# Designing a nanobody against a Pseudoxanthomonas cytochrome c

How can a binder grip a surface that mixes hydrophobic side chains with exposed, polar backbone? That is the problem posed by this site, built from loops and helices, on a mono/diheme cytochrome c family protein from Pseudoxanthomonas. None of these binders has been made or tested; all structures and binding effects are predictions.

Target sequence: MGASGQAADAVPFTAQQSAQGARVYAQHCAACHGQQLEGFSGPVLAGPAFYGREMGVPLHATFQYMAREMPVGRPGSLRREDYAALMALILEKNGYPAGDVALDYDTALHADAPLYFHRP

Starting nanobody: QVQLVESGGGLVQAGGSLRLSCAASGRTSSIYNMGWFRQAPGKERDIVAAIRLGSGSTYYADSVKGRFTISRDNAKNTVYLQMNSLKPEDTAVYYCNAVYRSDEYGIYIMSWGQGTQVTVSS

Numbering runs sequentially along each chain, without an antibody scheme. Every change is in the binder, and each candidate is compared with the template, the best design so far.

## Candidate 1

Problem: What follows from S to R at position 30 in CDR1, with Y to P at 108 and I to K at 109 in CDR3?

Solution: The calculation strongly disfavors them, finding no reliable binding arrangement. S30 has no lasting contact, but template Y108 hydrogen-bonds through its backbone to target Y51, and I109 rests on target Y65. Proline lacks a backbone NH and lysine adds charge, so either could disrupt this patch.

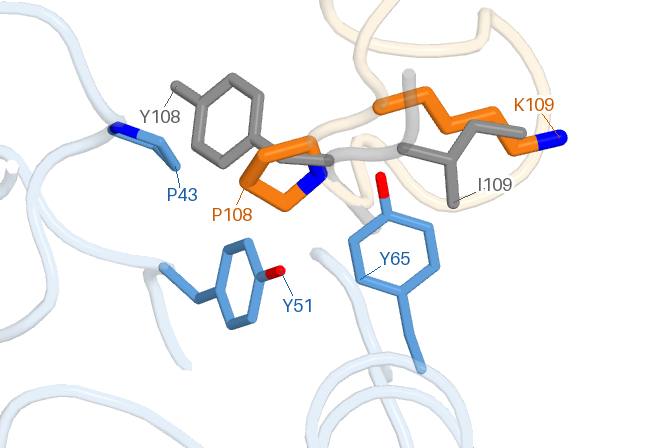
Changes at 108 (Y to P) and 109 (I to K) near target P43, Y51 and Y65, with old side chains gray, new ones orange and target residues blue. These views use one predicted model apiece and draw its polar contacts as dashes; the discussion ignores those that don't recur across predictions.

## Candidate 2

Problem: How does Y to N at position 59 in CDR2 fare?

Solution: The candidate is more likely to bind, by the model, and becomes the template. Position 59 keeps target F40 but releases S41. Binder N33 gains a hydrogen bond to the target's F40 backbone, and binder F37 reaches target C32 and S41. Removing the ring may let these surfaces settle together.

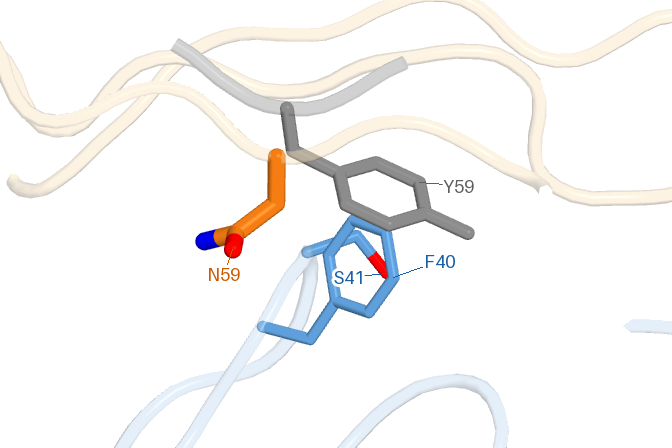
Y to N at 59, beside target F40 and S41.

## Candidate 3

Problem: What about R to V at position 52 in CDR2, with I to T at 107 in CDR3?

Solution: This pair is heavily disfavored by the calculation, and no dependable complex emerges. Template R52 only grazes the target, whereas I107 nestles among target Y51, V57, A61 and Y65. Smaller, polar threonine probably suits that hydrophobic pocket poorly.

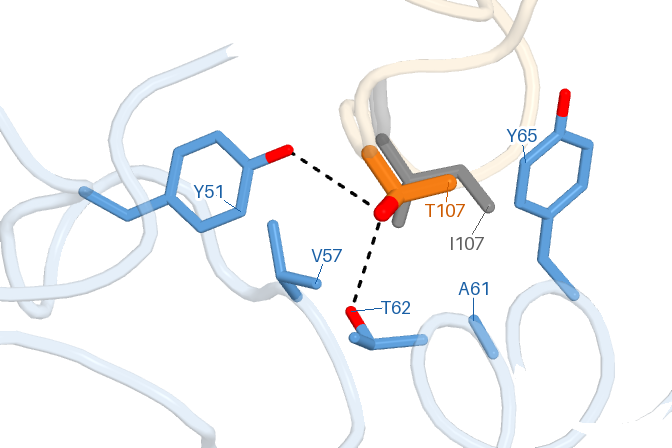
I to T at 107, among target Y51, V57, A61 and Y65.

## Candidate 4

Problem: What does I to V at position 107 do alone?

Solution: It makes binding less likely, by the model. Valine keeps target A61 but loses Y51, V57 and Y65. Both side chains are hydrophobic, so the missing carbon suggests that reach matters.

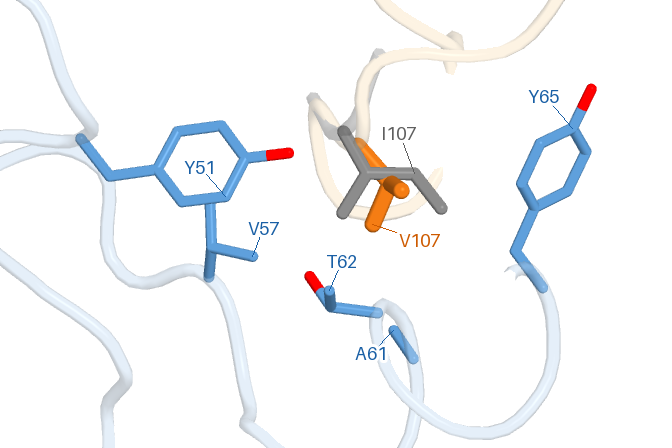
I to V at 107, with target Y51, V57, A61 and Y65.

## Candidate 5

Problem: How does N to D at position 33 in CDR1 combine with Y to L at 108?

Solution: The combination is strongly disfavored by the calculation. L108 preserves the contacts with target P43 and Y51, but D33 loses the hydrogen bonds to the target's F40 and S41 backbone. Aspartate lacks asparagine's side-chain donor, making it the likelier cause, though neither change is isolated.

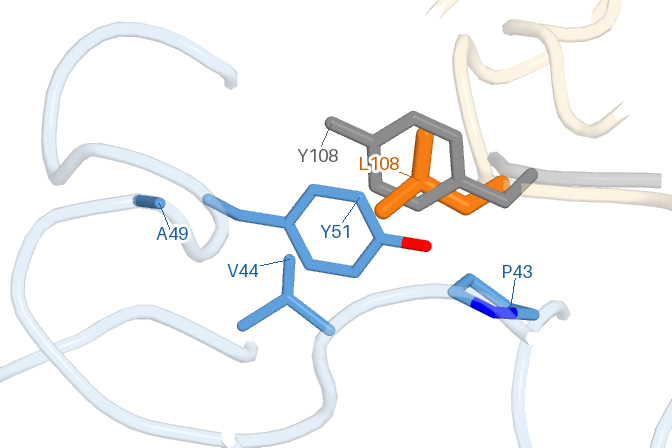
Y to L at 108, near target P43 and Y51.

## Candidate 6

Problem: What is the effect of Y to S at position 32 in CDR1?

Solution: The candidate is about as likely to bind, by the model, so the template stays. Serine gives up target P43, while binder R52 gains a hydrogen bond to the target's E38 backbone and binder R101 meets target Y51. These gains may offset the loss.

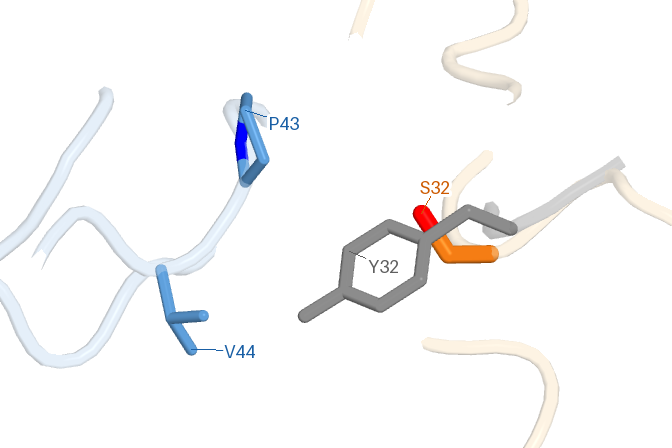
Y to S at 32, near target P43 and V44.

## Candidate 7

Problem: What happens with N to Y at position 59, I to L at 107 and Y to L at 108?

Solution: Binding becomes far less likely, by the model, with no trustworthy placement. Y59 undoes an earlier gain, and the leucines reshape both side chains flanking target Y51. Their separate costs are unknown.

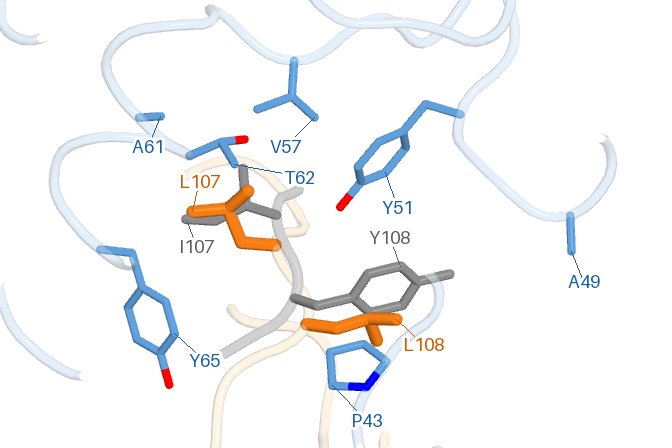
I to L at 107 and Y to L at 108, around target P43, Y51 and Y65.

## Candidate 8

Problem: How does CDR3 respond to Y to Q at position 105, I to R at 107 and I to Y at 109?

Solution: The calculation strongly disfavors the set and cannot place it confidently. Template Y105 covers target P58, H60 and A61, and I109 touches target Y65. Besides altering those contacts, the candidate puts charged arginine at the hydrophobic pocket, a plausible mismatch.

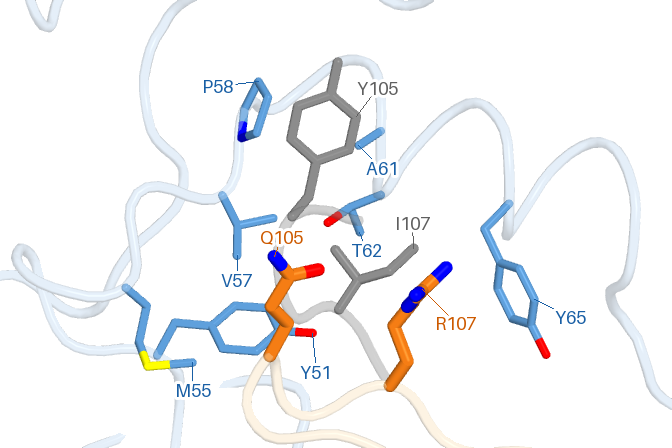
I to R at 107 and Y to Q at 105, near target Y51, P58 and A61.

## Candidate 9

Problem: What if N to Y at position 59 accompanies Y to P at 108 and I to K at 109?

Solution: The result is much less likely to bind, by the model, and its position is uncertain. Candidate 1 shares the proline and lysine, strengthening the suspicion that this pair disturbs the grip on target Y51 and Y65.

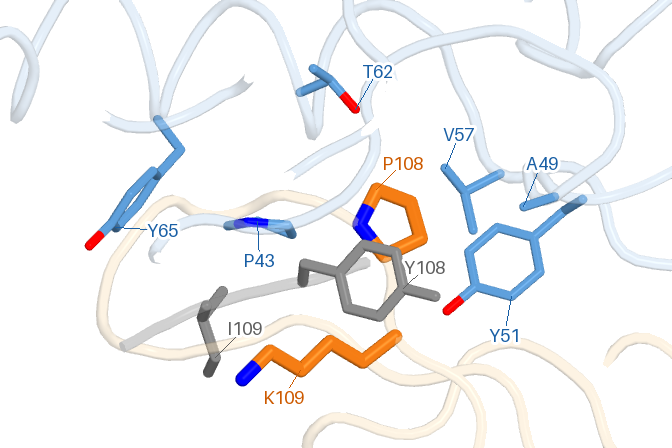
Y to P at 108 and I to K at 109, near target Y51 and Y65.

## Candidate 10

Problem: What comes of N to M at position 33, R to F at 101 in CDR3 and I to V at 107?

Solution: They are sharply disfavored by the calculation, with no credible complex. Methionine cannot reproduce N33's side-chain hydrogen bonding, and valine is already costly alone. The effect of replacing R101, which lies against target M55, remains unresolved.

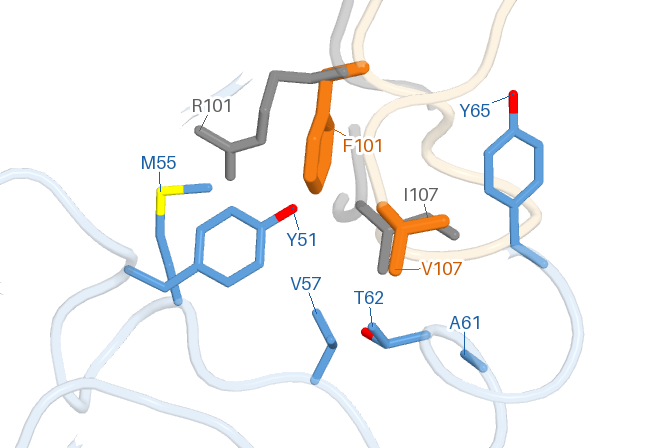
I to V at 107 and R to F at 101, near target Y51, M55 and A61.

## Candidate 11

Problem: How do A to V at position 50 in CDR2 and I to L at both 107 and 109 fare?

Solution: By the model, the candidate is far less likely to bind and has no settled orientation. All three changes stay hydrophobic, so shape may be responsible. Valine adds bulk against target F40 and S41, and the leucines shift the branching beside target Y65.

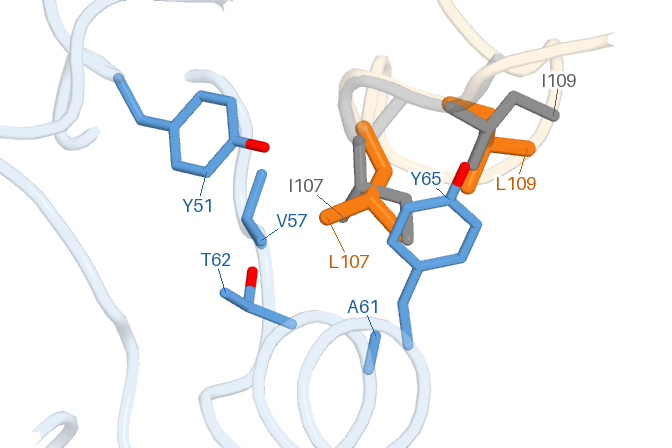
I to L at 107 and 109, around target Y51 and Y65.

## Candidate 12

Problem: What results from N to M at position 59, Y to P at 105 and Y to H at 108?

Solution: The calculation heavily disfavors the trio, leaving its placement unresolved. Proline removes the ring covering target P58 and may bend CDR3, while histidine offers target P43 and Y51 a smaller, more polar surface. M59's effect beside target F40 cannot be separated.

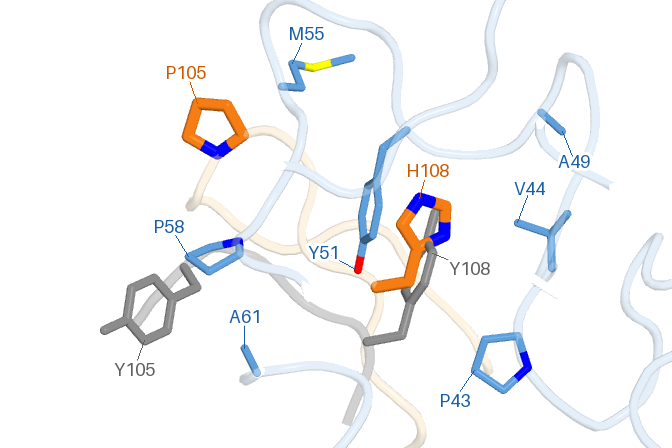
Y to H at 108 and Y to P at 105, near target P43, Y51 and P58.

## Candidate 13

Problem: What about A to Y at position 50 with R to D at 101?

Solution: Binding is much less likely, by the model, and no convincing complex forms. Tyrosine may crowd target F40 and S41 where alanine fits, although the charge reversal beside target M55 could also contribute.

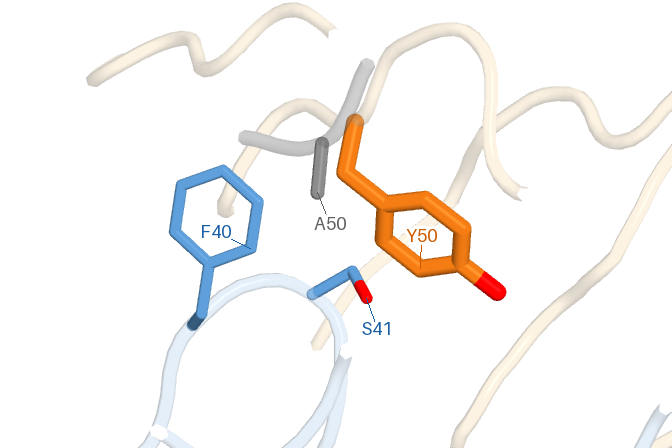
A to Y at 50, beside target F40 and S41.

## Candidate 14

Problem: How does CDR3 take I to M at position 107, Y to F at 108 and M to L at 110?

Solution: The set is favored by the calculation and becomes the template. M107 keeps the pocket contacts and adds target T62, while F108 adds target V44 and retains its backbone bond. L110 keeps its backbone bond to target Y65 but loses target V72. Flexible methionine and less polar phenylalanine may fit more fully, though no change earns individual credit.

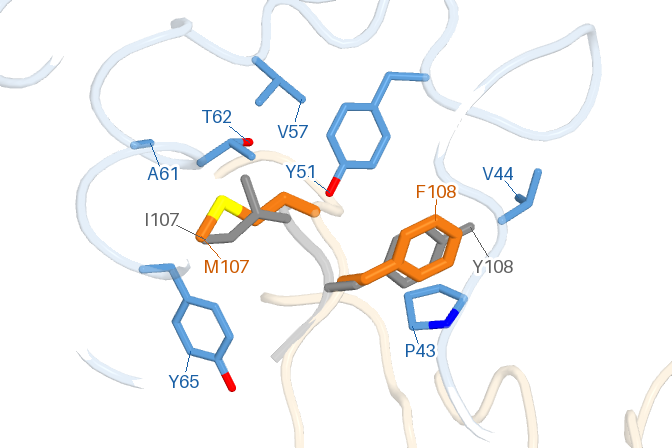
I to M at 107 and Y to F at 108, among target V44, Y51, T62 and Y65.

## Candidate 15

Problem: What follows from E to D at position 104 and L to M at 110, both in CDR3?

Solution: This candidate is more likely to bind, by the model, and both changes enter the template. M110 regains target V72 while holding M70 and Y65. Position 104 has no lasting contact either way, so methionine's reach is the likelier, though unproven, explanation.

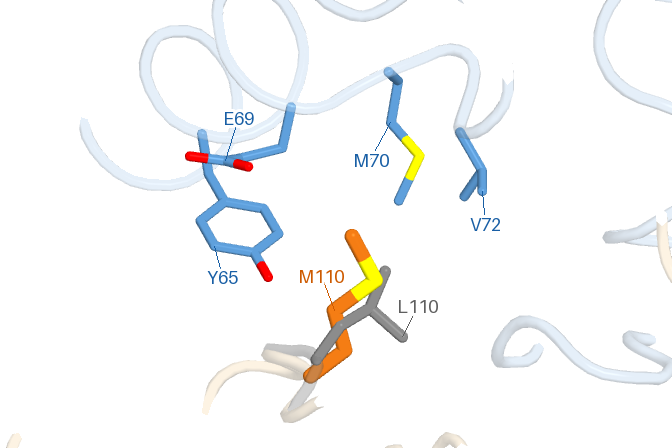
L to M at 110, beside target Y65, M70 and V72.

## Candidate 16

Problem: What does V to Y at position 99 in CDR3 do?

Solution: The calculation strongly disfavors it. Tyrosine adds target S41 and G42 to the existing P43 contact, but binder F37 loses target C32 and S41, and binder I47 loses target F40. The ring may wedge the framework away.

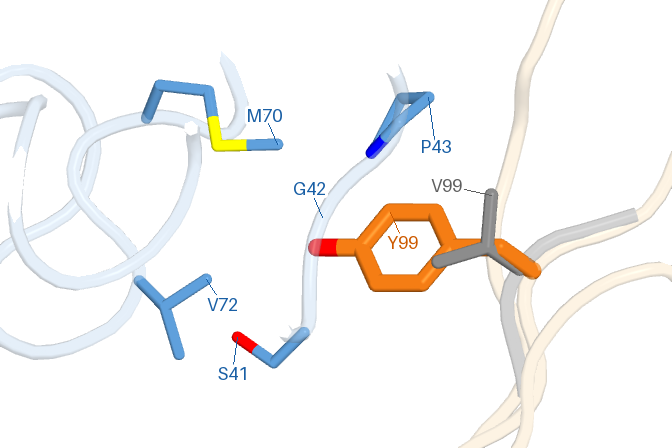
V to Y at 99, against target S41, G42 and P43.

## Candidate 17

Problem: How do N to E at position 59, V to A at 99 and M to L at 107 fare together?

Solution: They make binding far less likely, by the model. E59 still touches target F40, but A99 loses target P43 and L107 loses target V57. Shorter side chains may leave gaps, although the added charge could matter too.

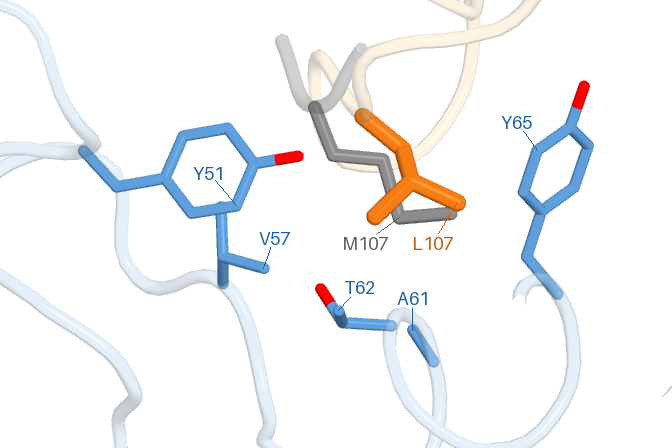
M to L at 107, among target Y51, V57, T62 and Y65.

## The best design

Candidate 15 is best overall, carrying N59, D104, M107 and F108. Its interface is confidently predicted, and the calculation favors it greatly over the start.

Final sequence: QVQLVESGGGLVQAGGSLRLSCAASGRTSSIYNMGWFRQAPGKERDIVAAIRLGSGSTNYADSVKGRFTISRDNAKNTVYLQMNSLKPEDTAVYYCNAVYRSDDYGMFIMSWGQGTQVTVSS

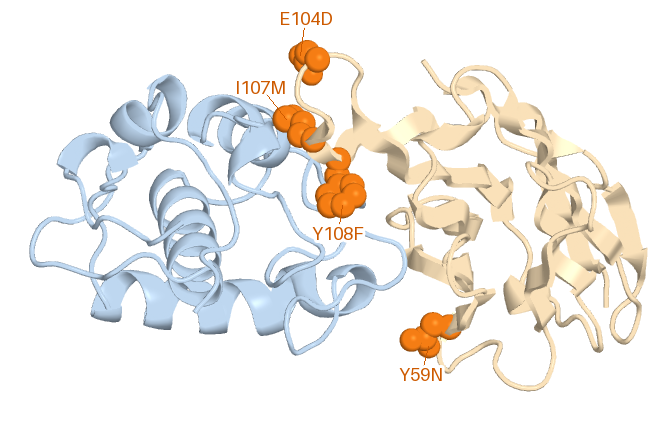
The final complex, with the target pale blue, the binder pale orange and side chains differing from the start as orange spheres.

## What this target wants

The predictions favor a hydrophobic CDR3: a long side chain at 107 among target Y51, V57, A61, T62 and Y65, with F108 against target P43 and M110 reaching target V72. Backbone hydrogen bonds join binder 108 and 110 to target Y51 and Y65, while binder Y105 and I109 extend the packing.

Along the target's F40–P43 loop, they favor hydrogen-bonding N33 and compact side chains at 50, 59 and 99. In the framework, F37 and W112 cover target V72, and E44 forms a salt bridge with target R74.

The clearest things to avoid are valine at 107 and tyrosine at 59 or 99. Proline or added charge at 105 and 107–109 also looks unfavorable, though that evidence comes only from combined changes.